# A helical minibinder for a Novosphingobium epoxide hydrolase domain

The starting design is a 63-residue, three-helix minibinder that lays its first two helices against a limonene-1,2-epoxide hydrolase domain-containing protein from Novosphingobium. All structures and outcomes here are computed: they reflect a model's assessment of the interface, and none has been measured.

Target sequence: MTPTQTVLAFLAELEKPEGFEAGVRKFFTPTTRYLNVGMSDTTGVDETVEFVRGFEAQTGISYMIADMLAIAEDGNKVLTERIDKLYAADGTLVMAPPVMGIFETGDGKITGWRDYFDTLQATGGQAPS

Starting design: MSVIEQLMYVMVRNQIKDNPDKSEEEIVEAVYEFFRFFFKRNGYDEEEVRKLLREMAEALKSQ

Predicted starting complex, target first:
């Protein structure tokens, strides 16, 4: 599979109910680093499955349909502009953030994945220094 | 509303729905713990974040 085909096949697994864990088990390696940049950072299958289970338990989200706005391949990297439609098991759309993501691939596997999205908190965050 | 703030709201709402017997403080702590790395790395005031989560929980419970 090409890098692009690998990424699209991975995202297709996430479209299934409870597909996050199945997709991670099928496509991640023991060293794959998964970042939601500024929010979470996991390495390998077991850490990422634990994160996904916590995310699902906290949010009630079960599956995701990535609306692909742009996609480009650069060597073993795939750059994506997406709207990530996140659904509960009953088909309710819970949220749909815009995301820029970079995937790294090798041998039909996801070897790295970084998602960038708006993390600005309305309360301002840092104390003045 | 940022993605982090949307997630905070979604998590508080879901915690209330799935855990009708949890106190407001228990809900706030569960959601805060999920974001603790984000808040620590960005120097956010812990009490201000907890206040925001509490306000979300109070608003959602009063509906």
């Amino acid at each position: 599979m090409t890098p692009t085909q690998t990424v699209l096949a991975f995202l297709a697994e996430l479209e299934k109910p409870e597909g996050f864990e199945a997709g991670v088990r099928k496509f991640f390696t023991p060293t794959t680093r998964y970042l939601n940049v500024g929010m979470s950072d996991t390495t390998g299958v077991d850490e990422t499955v634990e994160f996904v289970r916590g995310f699902e338990a906290q949010t009630g989200i079960s599956y995701m349909i990535a609306d692909m706005l742009a996609i480009a391949e650069d060597g073993n990297k795939v750059l994506t502009e997406r709207i990530d439609k996140l659904y509960a098991a009953d088909g309710t759309l819970v949220m749909a953030p815009p995301v820029m993501g970079i995937f790294e691939t090798g041998d039909g596997k996801i070897t790295g994945w970084r998602d960038y999205f708006d993390t600005l908190q309305a309360t301002g965050g840092q104390a003045p220094s | 509303m940022s993605v982090i703030e949307q997630l905070m709201y979604v998590m508080v709402r879901n915690q209330i729905k799935d855990n009708p017997d949890k106190s407001e403080e228990e809900i706030v702590e569960a959601v805060y713990e999920f974001f603790r790395f984000f808040f620590k790395r960005n120097g956010y005031d812990e009490e201000e974040v907890r206040k925001l989560l509490r306000e979300m929980a109070e608003a959602l419970k009063s509906q």

The binder's N-terminus runs along target residues F117 to L120. Helix 1 continues past the target's M39, F55 and M95 to Q58 and T59, while helix 2 meets F51, F55 and the region around M39. Each variant is built on, and compared with, the template, meaning the best design so far. Mutations always refer to the binder.

## The faces of helices 1 and 2

Q6I/V31S alters two residues at the margin of the interface: Q6 in helix 1 grazes the target's M95, and V31 in helix 2 grazes Q58. Once both mutations are in the sequence, predicted affinity is far lower, and no reliable binding mode emerges. Such light contacts do not explain the loss, though serine might weaken the packing between the binder's own helices.

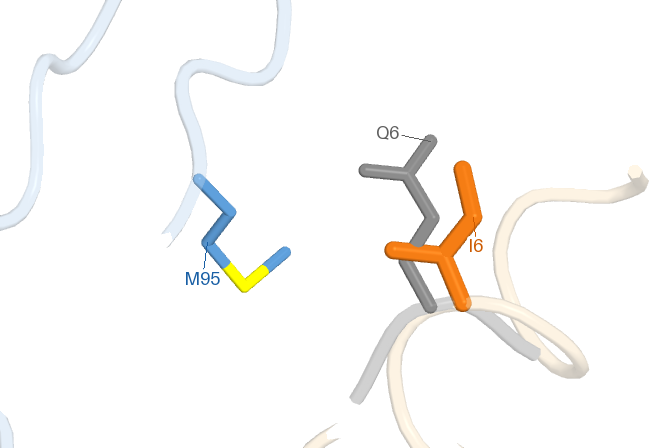
Q6I near target M95, overlaid on the template's pose, with the old side chain in gray, the new one in orange and target residues in blue. Dashes in these pictures mark polar contacts in a single prediction; a bond that most other predictions lack is treated as absent in the text.

F35M/F38N replaces two helix 2 aromatics, both resting on the target's M39, with F38 also reaching G38 and T119. Where these changes are made, modelled affinity is roughly preserved, and the template stays. Methionine keeps the M39 contact, asparagine hydrogen-bonds to the backbone of M39 and S40, and the binder's R41 gains a salt bridge to target D41. Polar interactions may thus compensate for lost aromatic packing at this edge.

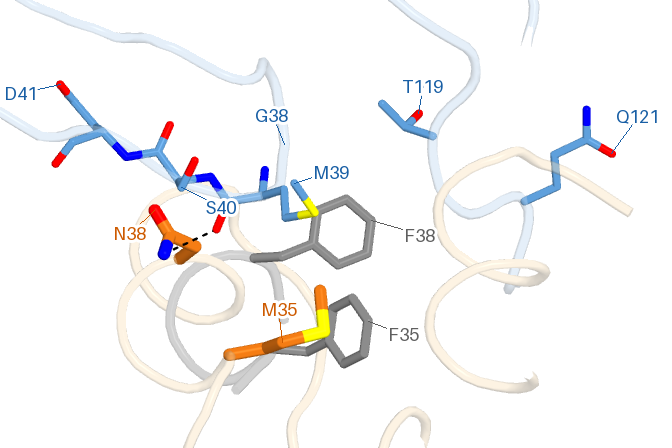
F35M and F38N beside target G38, M39, S40, D41 and T119.

L7S/V10I changes the middle of helix 1, where L7 nestles among the target's M39, F55 and M95 and V10 meets T59 and V94. In this variant, predicted binding is far weaker than in the template, with no convincing placement of the binder. The likelier cause is serine, too small and polar for a hydrophobic patch, although the bulkier isoleucine may contribute.

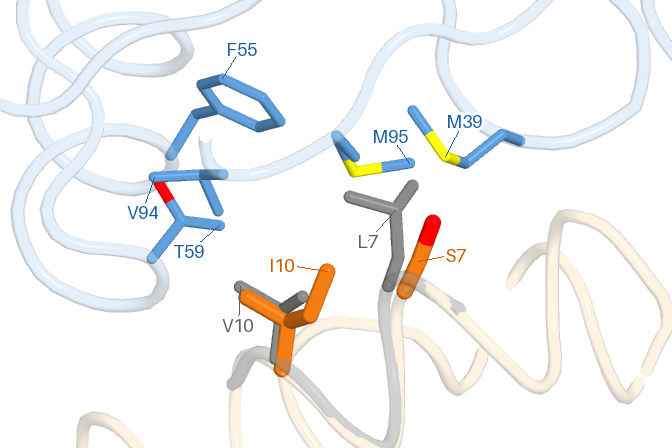
L7S and V10I overlaid on the template's pose, with target M39, F55, T59, V94 and M95.

## The N-terminal segment and its surroundings

S2E/I4A involves S2, which lies along target D118 to L120, and I4, which sits against M39 and T119. With this pair in place, computed affinity is lower. The glutamate retains a hydrogen bond to the L120 backbone but leaves D118, perhaps repelled by its like charge. Alanine touches T119 and L120 but no longer reaches M39.

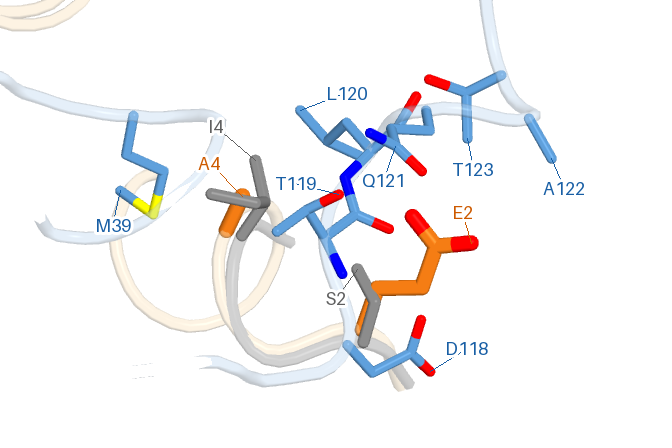
S2E and I4A with target M39 and D118 to T123.

E5T/F34A replaces E5, which contacts target Q121 and hydrogen-bonds to the A122 backbone, and F34, whose ring lies against F51, F55 and Q58. Here the binder's predicted affinity slips. Threonine only skims the target, alanine loses both aromatic partners, and the binder's Q15 gives up its hydrogen bond to Q58. The missing ring is a plausible cause, but its effect is not isolated.

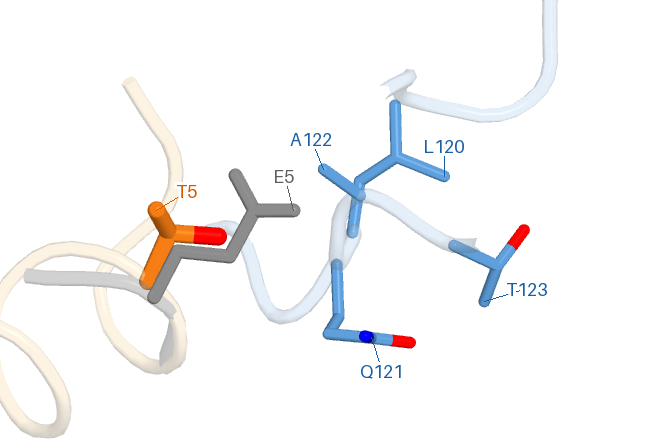
E5T beside target L120 to T123.

V3 rests on the target's P97 and F117 and forms a main-chain hydrogen bond with D118, whereas V49 in helix 3 merely brushes Q121. In the V3E/V49T variant, the modelled association is weaker than in the template. The glutamate loses F117 and the hydrogen bond, and the threonine makes no lasting contact. A carboxylate probably suits neither the nonpolar surface nor the neighboring D118.

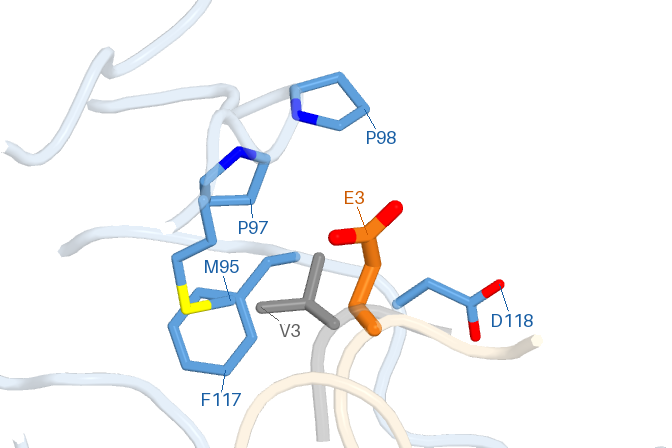
V3E among target M95, P97, P98, F117 and D118.

## Along helix 1 and at the interface rim

N14H/N42Q changes N14, which hydrogen-bonds to the backbone of target A57 and Q58 and touches Q58 and T59, and N42, which has no persistent contact. Once these mutations are introduced, predicted affinity is higher, and the variant becomes the template. Histidine keeps the A57 bond, drops that to Q58 and extends to G60, while glutamine just reaches G38. Broader coverage may help, but either mutation could be responsible.

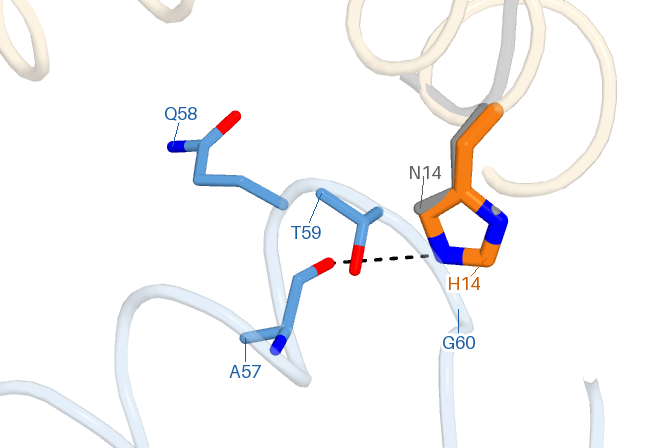
N14H against target A57, Q58, T59 and G60.

L7E/Y44E places acids at L7, on the target's M39, F55 and M95, and at the loop residue Y44, which now hydrogen-bonds to the T119 backbone and touches Q121. Where both are made, computed affinity falls steeply and the model cannot settle on a complex. Burying a charge at position 7 would be costly, and losing the tyrosine may add to the penalty.

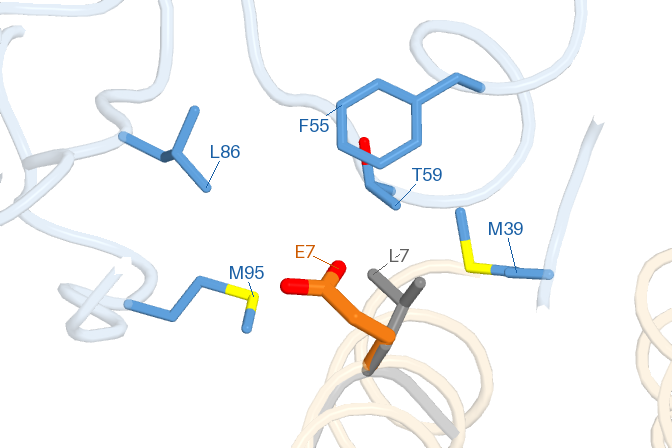
L7E overlaid on the template's pose, with target M39, F55, T59, L86 and M95.

M1Y/V10A pairs a change at M1, in glancing contact with target P128, with a shortening of V10, which lies on T59 and V94. In this variant, binding is predicted to be weaker than in the template. Tyrosine finds no stable partner, and alanine scarcely reaches T59 and V94, suggesting that position 10 needs more than a methyl group.

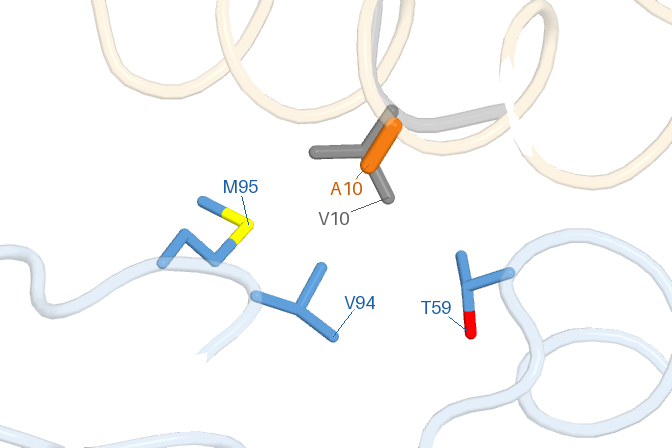
V10A facing target T59, V94 and M95.

V3F/F38M enlarges V3, on target P97, F117 and D118, and replaces F38, on G38 and M39. With these mutations present, expected affinity is essentially unchanged, and the template is retained. Phenylalanine loses the main-chain bond to D118 but adds M95 to its contacts with P97 and F117, so extra nonpolar packing may offset the loss. Methionine keeps the partners of F38.

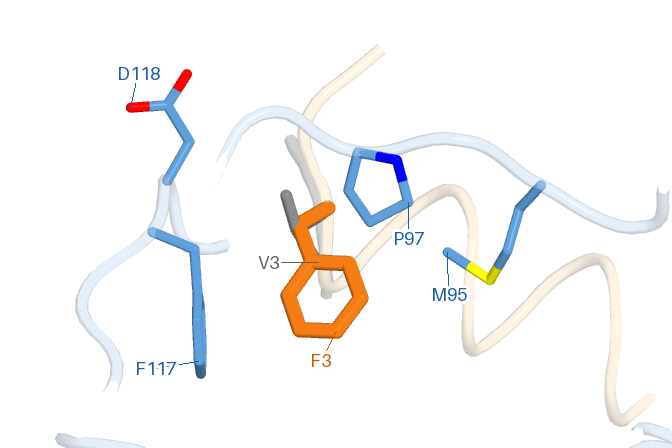
V3F among target M95, P97, F117 and D118.

E5L/H14N replaces E5, hydrogen-bonded to the target's A122 backbone, and reverts H14, which spans A57 to G60. Where this pair is introduced, modelled affinity holds about level, and the template stands. Leucine touches A122 without the hydrogen bond, and asparagine recovers its original contacts. Neither the glutamate nor the histidine appears essential, though opposing effects could cancel.

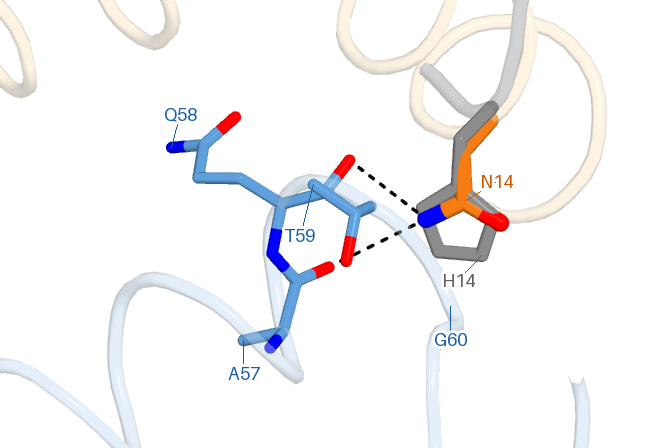
H14N against target A57, Q58, T59 and G60.

E5R/L7P reverses the charge of E5, beside target A122, and substitutes L7, on M39, F55 and M95. In this variant, predicted binding is far weaker than in the template, and no dependable pose is found. Proline both removes the leucine's reach and interrupts helical hydrogen bonding. Serine, glutamate and proline at position 7 all accompany the same collapse, which points to the leucine despite the differing partner mutations.

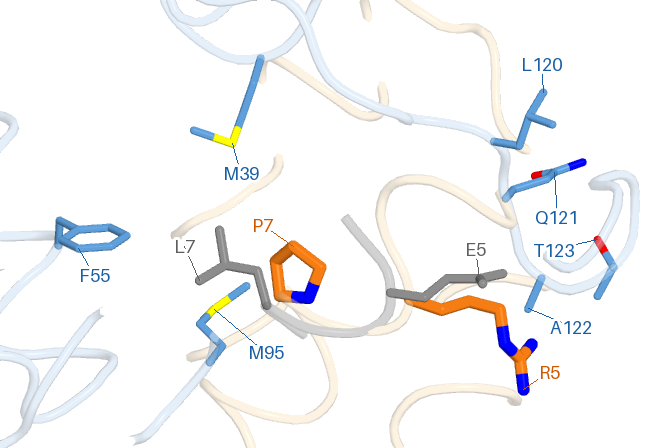
E5R and L7P overlaid on the template's pose, with target M39, F55, M95 and L120 to T123.

V3R/E48A changes V3, on target P97, F117 and D118, along with E48 in helix 3, which lightly touches T123. Once both are in the sequence, computed affinity is lower. Arginine still meets P97 and F117 and hydrogen-bonds to the P98 backbone, but the D118 bond disappears, the binder's S2 leaves D118 and T119, and alanine has no lasting contact. Either charge therefore seems a poor match for position 3.

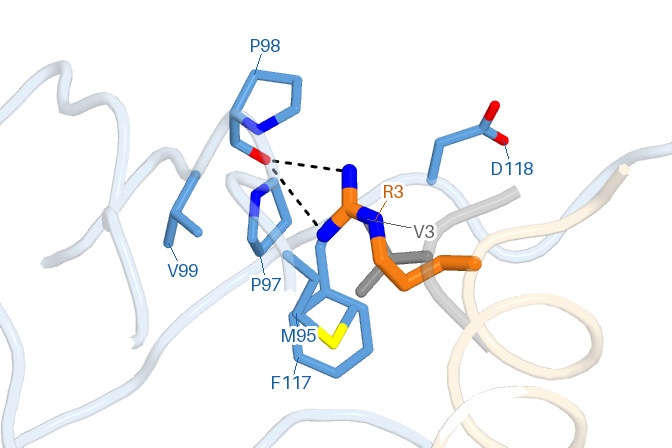
V3R with target M95, P97, P98, V99, F117 and D118.

## The target's Q58 region and F117–L120 loop

M11E/F34Y alters M11, lying on target Q58 and T59, and F34, lying on F51, G54, F55 and Q58. Where these mutations are made, predicted affinity drops sharply, leaving no credible docked arrangement. Both put polar groups into close packing, where they may shed water without finding partners, but their effects cannot be separated.

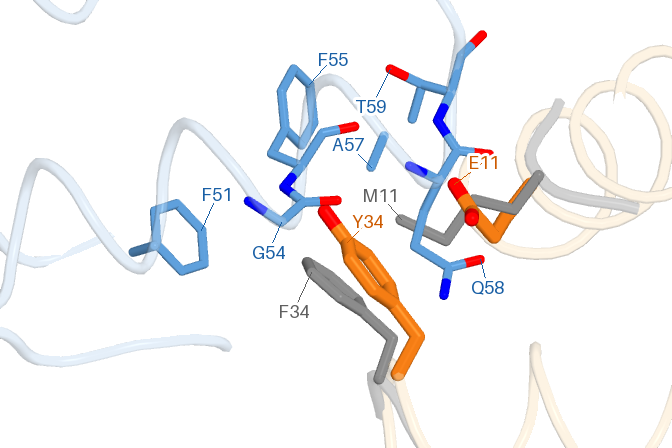
M11E and F34Y overlaid on the template's pose, with target F51, G54, F55, A57, Q58 and T59.

I4L/Q6E changes I4, against target M39 and T119, and Q6, at the fringe of M95. In this variant, predicted binding is far stronger than in the template, which it replaces. Leucine keeps both contacts, adds L120 and forms a main-chain hydrogen bond with D118, to which V3 also gains a bond. Glutamate settles against M95, and the binder's F38 shifts from G38 and M39 to S40 and T42. Leucine's different branching may seat the helix start better, although the gain belongs to the pair.

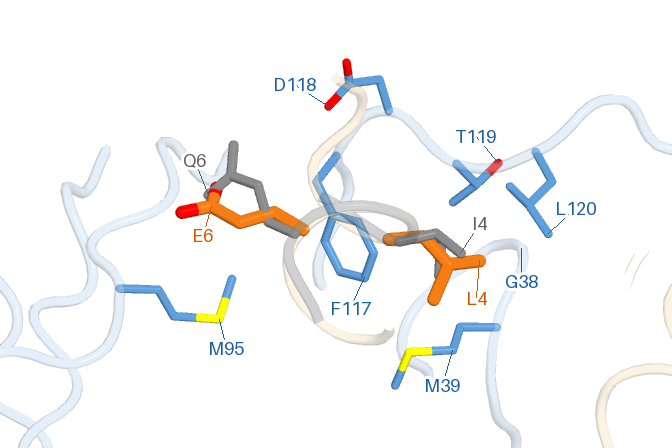
I4L and Q6E with target G38, M39, M95 and F117 to L120.

V3T/Q15L replaces V3, on target P97 and F117 and bonded to D118, and Q15, which hydrogen-bonds to Q58 and the A57 backbone. With both in the sequence, modelled affinity is lower. Threonine keeps the packing and the main-chain pairing but loses the added bond to D118, while leucine touches Q58 without hydrogen bonding. Each plausibly mismatches its site, one too polar and the other unable to serve polar partners.

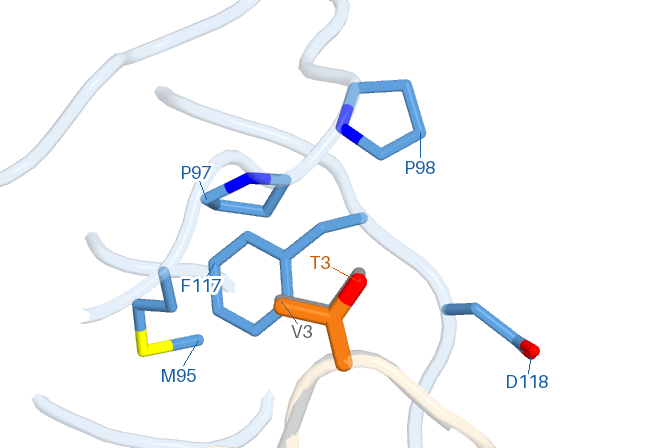
V3T among target M95, P97, P98, F117 and D118.

## What the target asks of a binder

The best design overall is I4L/Q6E/N14H/N42Q. It is predicted to bind far better than the starting design, with a confidently modelled interface.

Final design: MSVLEELMYVMVRHQIKDNPDKSEEEIVEAVYEFFRFFFKRQGYDEEEVRKLLREMAEALKSQ

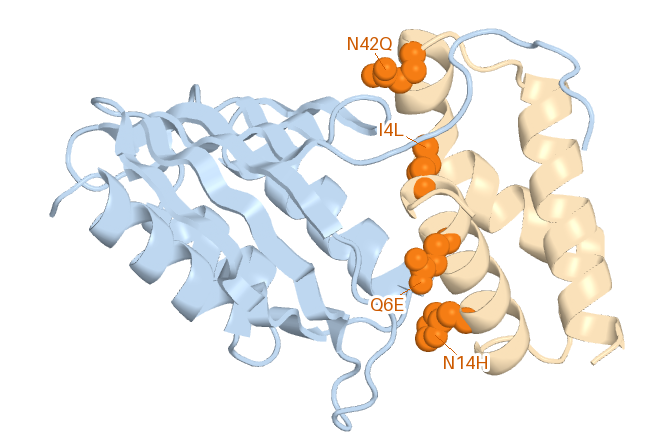
The final complex, with the target in pale blue, the binder in pale orange and side chains that differ from the start as orange spheres.

Because mutations came in pairs, preferences at single positions remain inferences. The predictions favor a hydrophobic binder face centered on L7, against the target's M39, F55 and M95. Around it they favor V10 on T59 and V94, M11 on Q58 and T59, and F34 on F51 and F55. At the helix start, they favor a nonpolar residue at position 3, valine or phenylalanine, on P97 and F117, and leucine at position 4, together with E6, in an arrangement that lets the binder's backbone bond to D118.

At the rim, the predictions favor hydrogen-bonding side chains near target A57 and Q58: histidine or asparagine at binder position 14 and glutamine at 15. Positions 5, 35 and 38 tolerate some substitution. They disfavor charged or polar residues at positions 3, 7 and 11, proline within helix 1, alanine at 4, 10 or 34, and possibly an added hydroxyl at 34.